Student: This site sets a puzzle: acidic, arginine-rich and small greasy patches lie side by side among helices, strands and loops, with exposed backbone between them. One antibody surface has to suit them all. The target is the MEKHLA domain-containing protein from Alphaproteobacteria, and I number each chain sequentially.

Target sequence: MAQSFHRFTGQFIVPDAAVLPDHELARALFDAPQAIVSHGIEADPIFRYANAQALELWEMDWAAFTRLPSRLSAEGTPDIQSDRDALLRAALETGGIDYYAGVRVSANGQRFEIRNTVLWNVVDTEGVRHGQAAFIRDWRFL

Starting heavy and light variable domains: VH: QVQLVQSGAEVKKPGASVKVSCKASGYTFTSRRMNWVRQAPGQGLEWIGWINPKDGDTKYNEKFKGRVTMTRDTSISTAYMELSRLRSDDTAVYYCATFGRFTGLVLHYWGQGTLVTVSS VL: DIQMTQSPSSLSASVGDRVTITCKASQNIGKVLAWFQQKPGKAPKALIYSADLLLSGVPSRFSGSGSGTDFTLTISSLQPEDFATYYCQQLYDYPWTFGQGTKLEIK

The predicted pose of the binder on its target:
């Protein structure tokens, strides 16, 4: 995730990402002030990761979040789902999207707009895609 | 703690309307969707829909669309469900229910239920 | 609509028995499933969310399992207070449908 973020943006996902040991990098990602999520490659992808900020934002525990289809992170209205589907498809085809904004919903139904969001493909060093991830720099509750 | 208190039992004739209230306390009323679920006597549970108290947006089970209206009054932390053109098979206990925080998708908190009887 | 079919519709068991109740979804719902207990004259009480996660305060004798279409609720050692009707609910797609219920009677 951190390497593919850097490859796409030219920036480090957290300070010192390139030099941190794996356990320190994992802690830095989890404690980052931005919300960070990823999902897998399934046809209806399931969340694989959420940091502390994302769990706060979506109002879920980690166990429940990593069982959740990522499409349920947004409202089921056709406009919102179509916008999300187009975004994910565009990111898949181009390698990523930066400065995205869109509407999401917590498990409790609290709406918020994510802003300044990077969405990118998580690709390993052999070129195999493992999913997509989002780096959410700020949000506004609606 | 979280508490949902519903209005009292009602007896209605076919063709009438009923409006059930649900007063919330112990949490920020506008932060969680309020769901309505009914249970006919001796039968199972049936989800009717939800209202988002923040903006009044709703999602209805298509079975009830056209007969159900959900509203709220944020000044008194109260949600309402109105069912019109009542039929005898609308006789049921009507529950309000809402989510917990930092768990997952589950109707964690329930009102005590409101019996609505529709009879000639 | 996603149909949720519970088995059995009712059963009788003795204190100390291991009881298993099943719930089958008409399509894949992942793990987006909850279990409820309801006693006569009372509102449902949530037991399990996300198929197998216990809510706080629920006794450890209750457990859930399953993914996709086939789910189970297990009570490992039945207690007298477990007499109730049990419901599953899917929250994968609207409308959020319940199973028809399983009535558990204690001998």

Tutor: One caution first: every structure and every binding effect here comes from computation, and none has been measured. At the start, heavy Arg33 and Asp57 pair with target Glu75 and Arg111, while light Asp52 and Asp93 pair with target Arg67 and Arg71.

Student: Trial 1 combines heavy Phe99Trp + heavy Leu105Ile + light Tyr92Leu, all in the third CDR loops. Phe99 packs against target Asn108 and Leu105 against Ala107. Tyr92 hydrogen-bonds with Asp44 and Arg71 and packs on Pro69 and Arg71. What happens?

Tutor: The trio ranks far lower than the start, which remains the running best. The model finds no pose it trusts, so new contacts can't be read. Trp99 may simply be too bulky, but three substitutions share the blame.

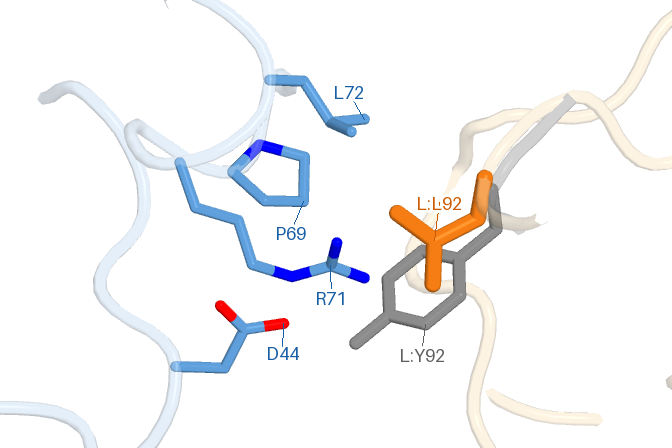
Light Tyr92Leu laid onto the earlier design's pose, with the old side chain gray, the new one orange and target Asp44, Pro69, Arg71 and Leu72 blue. Each close-up shows one of several predicted models, with close polar atoms joined by dashes; the discussion ignores those that don't recur across predictions.

Student: Trial 2 is heavy Ser31Arg + heavy Arg33Leu in CDR-H1. Ser31 only grazes target Asn108 and Gln110. Arg33 has its salt bridge to Glu75, a backbone-to-backbone hydrogen bond with Asn108 and packing on Gly109, though it sits near the like-charged Arg111.

Tutor: Predicted binding is sharply reduced, and the start is kept. Again the pose is unreliable. Leu33 has no charge to offer Glu75, which may contribute, but Arg31 could equally be at fault.

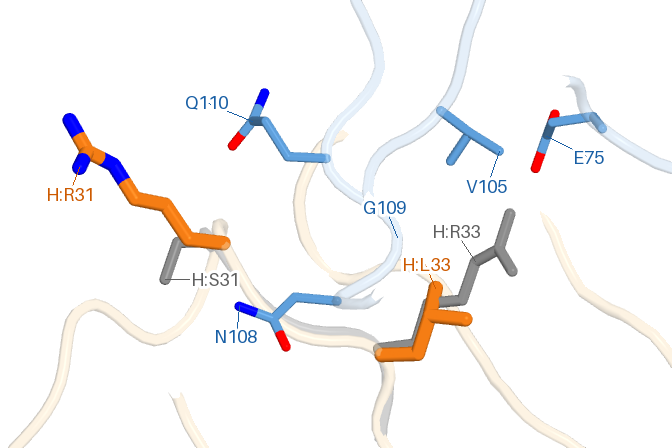
Heavy Arg33Leu and Ser31Arg laid onto the earlier design's pose, with target Glu75, Val105, Asn108, Gly109 and Gln110.

Student: Trial 3 moves to CDR-H2 with heavy Lys54Glu + heavy Asp57Val. Lys54's side chain hydrogen-bonds to the backbone of target Leu142 and packs there; Asp57 forms a salt bridge with Arg111.

Tutor: By the model, this pair is much less likely to bind, so neither change is carried forward. No dependable pose emerges. Uncharged Val57 cannot pair with Arg111, probably part of the cost.

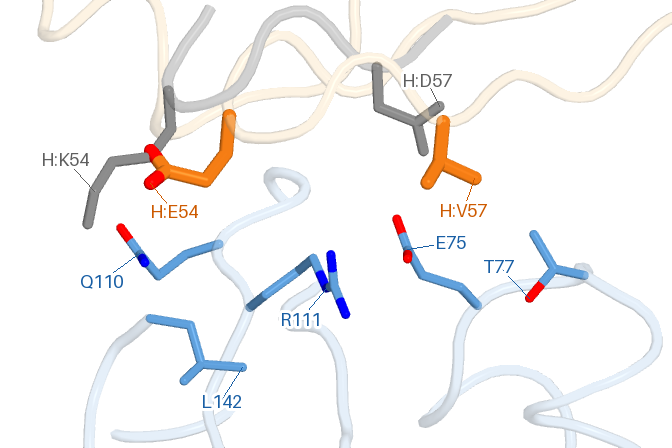
Heavy Lys54Glu and Asp57Val, with target Glu75, Thr77, Gln110, Arg111 and Leu142.

Student: Trial 4 is light Val32Ile + light Tyr49Phe. Val32, in CDR-L1, packs on target Pro69 and Leu72. Tyr49, a framework residue, hydrogen-bonds with Asp61 and packs on Asp61 and Ala64.

Tutor: The model predicts that this severely impairs binding, and the start stands. The new contacts are unclear. Phe49 lacks the hydroxyl, so losing the hydrogen bond to Asp61 is a likely reason, though Ile32 changes too.

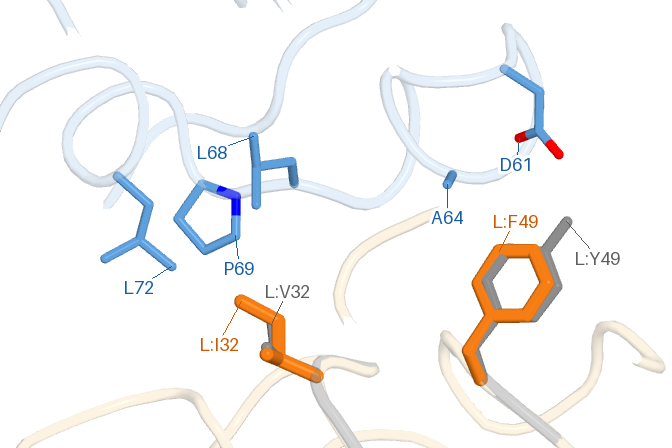
Light Val32Ile and Tyr49Phe laid onto the earlier design's pose, with target Asp61, Ala64, Leu68, Pro69 and Leu72.

Student: Trial 5 is heavy Leu105Phe + light Lys31Tyr. Leu105, in CDR-H3, packs on target Ala107. Lys31, in CDR-L1, lies against Arg67 despite their matching charges.

Tutor: This pair is predicted to improve binding and becomes the running best. Phe105 now packs on Met60, Leu68, Leu72 and Ala107, and Tyr31 on Arg67. The larger aromatic ring probably covers more greasy surface, but the two substitutions share the credit. Nearby, heavy Phe99 shifts from Asn108 to Ala107.

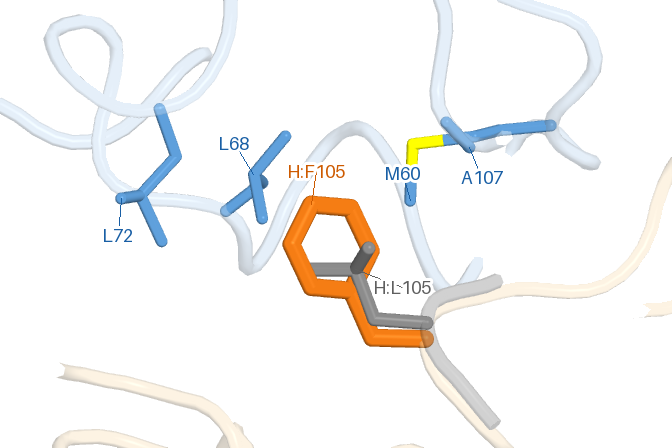
Heavy Leu105Phe, with target Met60, Leu68, Leu72 and Ala107.

Student: From that design, trial 6 tries heavy Arg32Lys + light Val32Pro. Arg32 packs on target Asn108; Val32 now only brushes Pro69 and Leu72.

Tutor: It ranks lower, so both are dropped. Lys32 still packs on Asn108, Pro32 holds no steady contact, and Phe105 loses Leu72. These modest shifts don't fully explain the result.

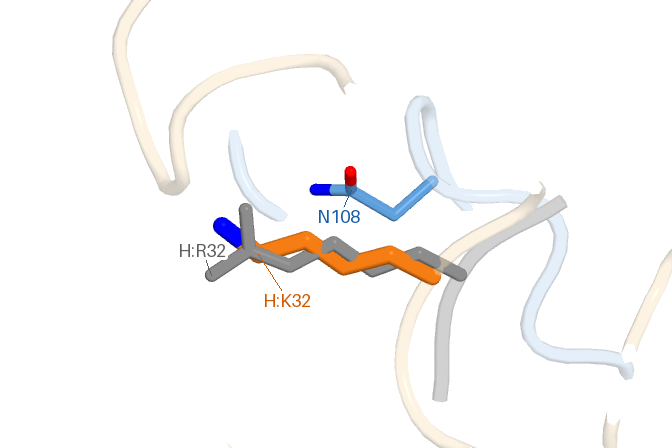
Heavy Arg32Lys, with target Asn108.

Student: Trial 7 is heavy Phe102Trp + heavy Phe105Leu. Phe102 packs on target Glu56 and Glu59 and shares a backbone-to-backbone hydrogen bond with Glu59. Phe105 has the greasy contacts we just saw, and Leu105 is the starting residue.

Tutor: Predicted binding is greatly reduced, and the running best keeps both phenylalanines. There is no trustworthy pose. Smaller Leu105 probably gives up packing, though Trp102 may matter as much.

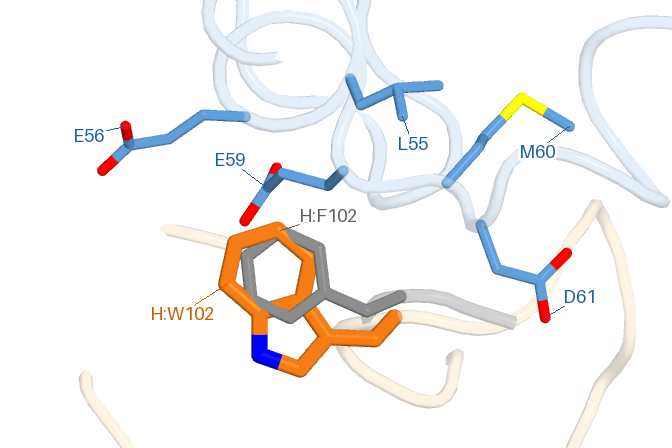
Heavy Phe102Trp, with target Leu55, Glu56, Glu59, Met60 and Asp61.

Student: Trial 8 is heavy Thr103Ile + light Leu53Phe. Thr103 makes a backbone-to-backbone hydrogen bond with target Asp61; Leu53, in CDR-L2, packs on Ala63 and Ala64.

Tutor: The model puts this far below the running best, which is unchanged. The pose is too uncertain to show contacts. Phe53 may be too large beside those alanines, but Ile103 can't be cleared.

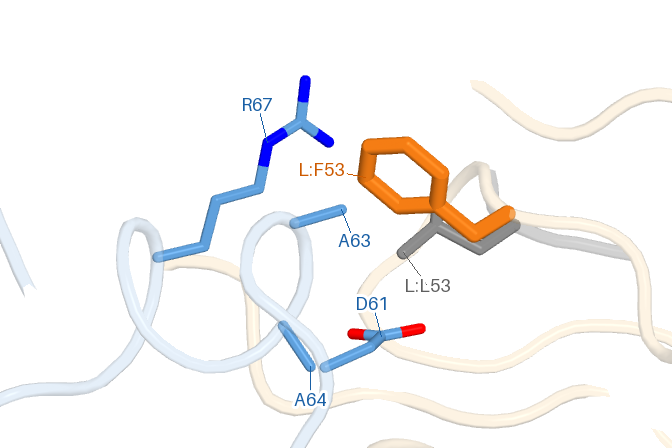
Light Leu53Phe, with target Asp61, Ala63, Ala64 and Arg67.

Student: Trial 9 is heavy Phe99Pro + light Val32Ile. Phe99 packs on target Ala107, while Val32 barely reaches Pro69 and Leu72.

Tutor: It is much less likely to bind, by the model, and is set aside. Ile32 does pack on Pro69, but Pro99 moves to Asn108, Phe105 loses Met60 and light Tyr92 loses its packing on Arg71. The weaker greasy packing around Phe105 is a plausible cause.

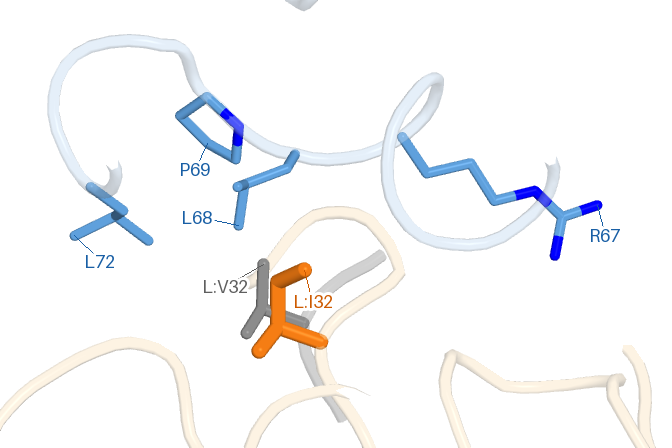
Light Val32Ile, with target Arg67, Leu68, Pro69 and Leu72.

Student: Trial 10 is heavy Arg33Tyr + heavy Gly104Lys + light Tyr92Asn. Arg33 still has its salt bridge with target Glu75, Gly104 just skims Met60 and Ala64, and Tyr92 bonds with Asp44 and Arg71.

Tutor: This ranks far lower, and the running best holds. No pose is reliable. Lys104 puts a long side chain where glycine has none, so crowding is possible, but three changes are tangled together.

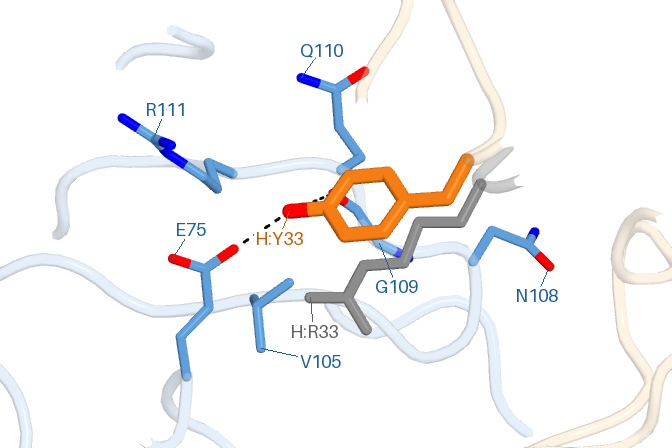
Heavy Arg33Tyr, with target Glu75, Val105, Asn108, Gly109, Gln110 and Arg111.

Student: Trial 11 is heavy Phe99Lys + heavy Gly100Glu + light Tyr92Val. Phe99 packs on target Ala107, Gly100's backbone hydrogen-bonds to Asn108, and Tyr92 has the same polar contacts as before.

Tutor: Predicted binding is improved, and all three are carried forward. Lys99 keeps Ala107 and adds a side-chain hydrogen bond to the backbone of Glu59. The backbones of Arg101 and Gly104 gain hydrogen bonds to Asn108 and Asp61. There are losses too: Arg33's salt bridge with Glu75 goes, and Val92 only grazes the target. Lys99's polar reach may help, but no substitution is isolated.

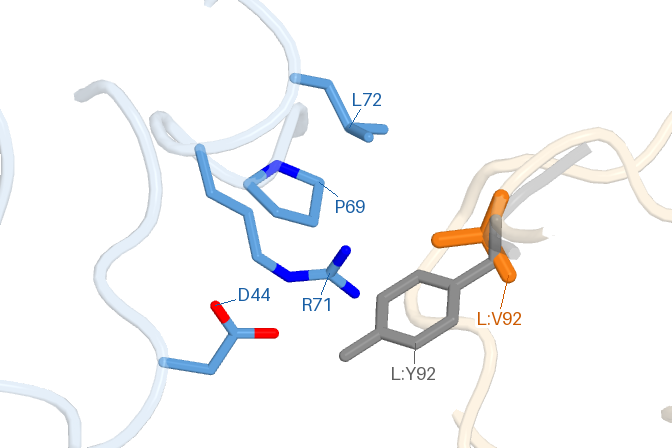
Light Tyr92Val, with target Asp44, Pro69, Arg71 and Leu72.

Student: Trial 12 is heavy Ser31Val + heavy Lys99Arg + heavy Phe102Tyr. Ser31 touches target Glu59, Asn108 and Gln110 lightly, Lys99 has its Glu59 and Ala107 contacts, and Phe102 packs on Glu56 and Glu59.

Tutor: Binding is predicted to be badly impaired, so the running best stays. Arg99 hydrogen-bonds with Asn108 and the backbone of Ala107, and Tyr102 with Glu56. Yet Arg101 loses its salt bridge with Glu56, and Gly104 its bond to Asp61. The lost charge pairing probably outweighs the gains.

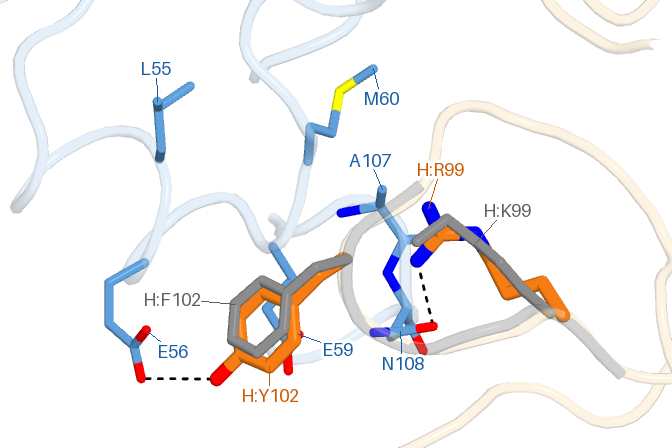
Heavy Phe102Tyr and Lys99Arg, with target Leu55, Glu56, Glu59, Met60, Ala107 and Asn108.

Student: Trial 13 is heavy Arg32Ser + light Asp93Thr. Arg32 packs on target Asn108, and Asp93, in CDR-L3, forms a salt bridge with Arg71.

Tutor: The pair ranks far lower and is not kept. Ser32 scarcely touches Asn108 and Thr93 finds no steady partner. Threonine has no charge for Arg71, a likely reason, though Ser32 also gives up contact.

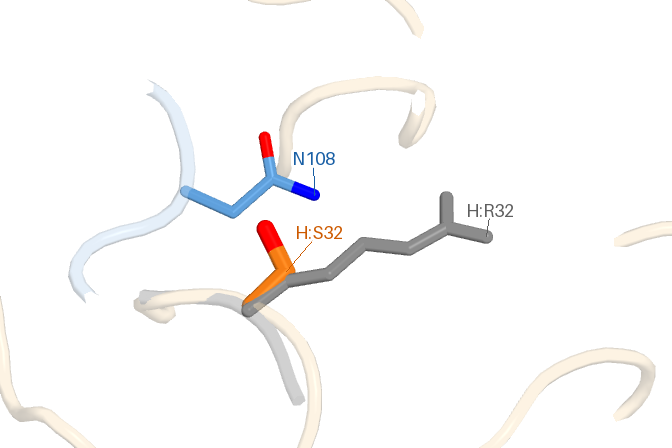
Heavy Arg32Ser, with target Asn108.

Student: Trial 14 is heavy Lys54Phe + heavy Asp57Glu + heavy Phe102Tyr. Lys54 hydrogen-bonds to the backbone of target Leu142, Asp57 pairs with Arg111 but sits near like-charged Glu75, and Phe102 packs on Glu56 and Glu59.

Tutor: Predicted binding is reduced, though not drastically, and the running best is unchanged. Phe54 packs on Leu142 without the hydrogen bond, Glu57 keeps its salt bridge, and Tyr102 adds a hydrogen bond with Glu56. With so much preserved, the contacts don't really explain the drop.

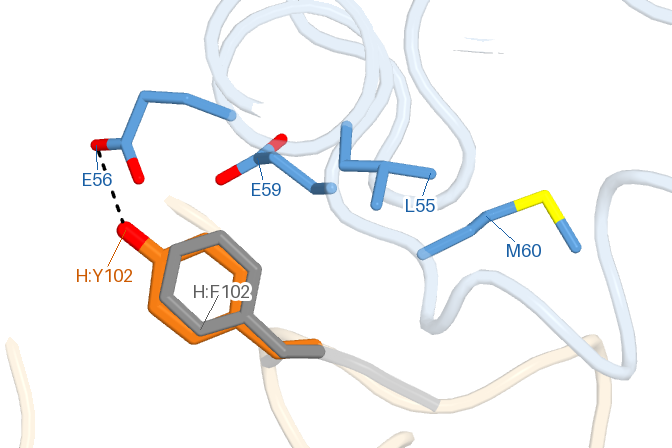
Heavy Phe102Tyr, with target Leu55, Glu56, Glu59 and Met60.

Student: Trial 15 is heavy Arg33Tyr + heavy Thr103Arg + light Val92Tyr, the last restoring the starting residue. Arg33 now packs on target Asn108 and Gly109 and keeps its backbone bond to Asn108. Thr103 and Val92 make only faint contacts.

Tutor: It is far less likely to bind, by the model, and nothing is carried forward. The pose can't be trusted. Arg33's salt bridge was already gone, so its loss isn't the explanation; bulky Arg103 may be.

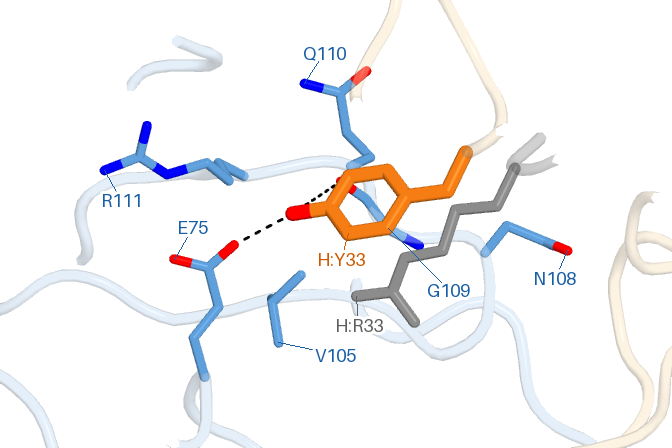
Heavy Arg33Tyr, with target Glu75, Val105, Asn108, Gly109, Gln110 and Arg111.

Student: Trial 16 is heavy Gly104Met + heavy Phe105Met. Gly104's backbone hydrogen-bonds to target Asp61, and Phe105 packs on Met60, Leu68 and Ala107.

Tutor: Predicted binding falls steeply, and the running best survives. No clear pose forms. Met104 may crowd a spot that suits glycine, but losing the aromatic ring at 105 could matter too.

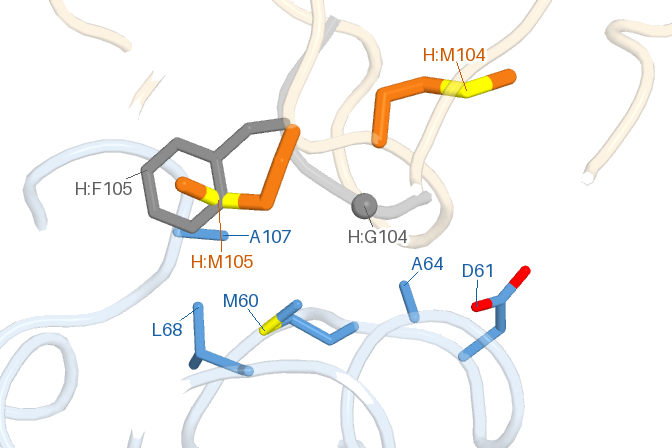
Heavy Phe105Met and Gly104Met, with target Met60, Asp61, Ala64, Leu68 and Ala107.

Student: Which design is best overall, then?

Tutor: The one from trial 11, carrying heavy Phe99Lys, Gly100Glu and Leu105Phe with light Lys31Tyr and Tyr92Val. It ranks far higher than the start.

Final heavy and light variable domains: VH: QVQLVQSGAEVKKPGASVKVSCKASGYTFTSRRMNWVRQAPGQGLEWIGWINPKDGDTKYNEKFKGRVTMTRDTSISTAYMELSRLRSDDTAVYYCATKERFTGFVLHYWGQGTLVTVSS VL: DIQMTQSPSSLSASVGDRVTITCKASQNIGYVLAWFQQKPGKAPKALIYSADLLLSGVPSRFSGSGSGTDFTLTISSLQPEDFATYYCQQLVDYPWTFGQGTKLEIK

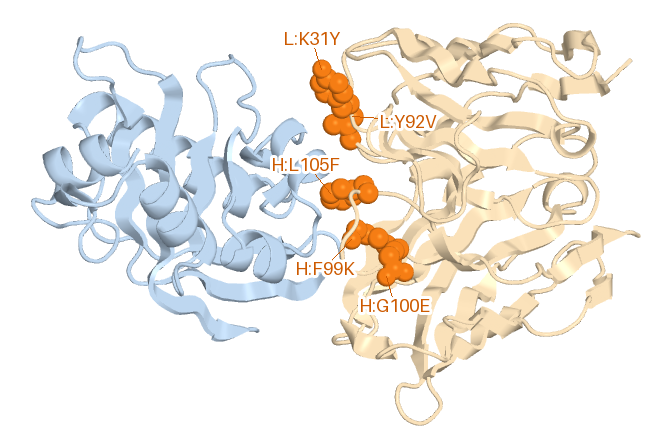
The whole final complex, with the target pale blue, the binder pale orange and the side chains that differ from the start shown as orange spheres.

Student: What does this target want from a binder?

Tutor: The predictions favor a large aromatic at heavy 105, facing Met60, Leu68 and Ala107; leucine, isoleucine and methionine all appear in losing combinations. They favor phenylalanine at heavy 102, since tryptophan and tyrosine fare worse in company, and lysine at heavy 99, where it reaches Glu59's backbone beside Ala107. Acids suit the arginines: heavy Asp55 and Asp57 face Arg111, light Asp52 faces Arg67 and light Asp93 faces Arg71, though Asp55 and Asp52 are never varied. Heavy Arg101, also unvaried, pairs with Glu56 and Glu59.

Keep light Tyr49 for Asp61, light Leu53 for the alanines, and heavy Arg33, whose replacements all sit in losing sets. Light Tyr31 goes with a gain, as does light Val92, despite its faint contacts. Avoid bulk at heavy 104, and be wary of removing a charge that has a partner. Because every trial mixes substitutions, treat these as leanings, not proofs.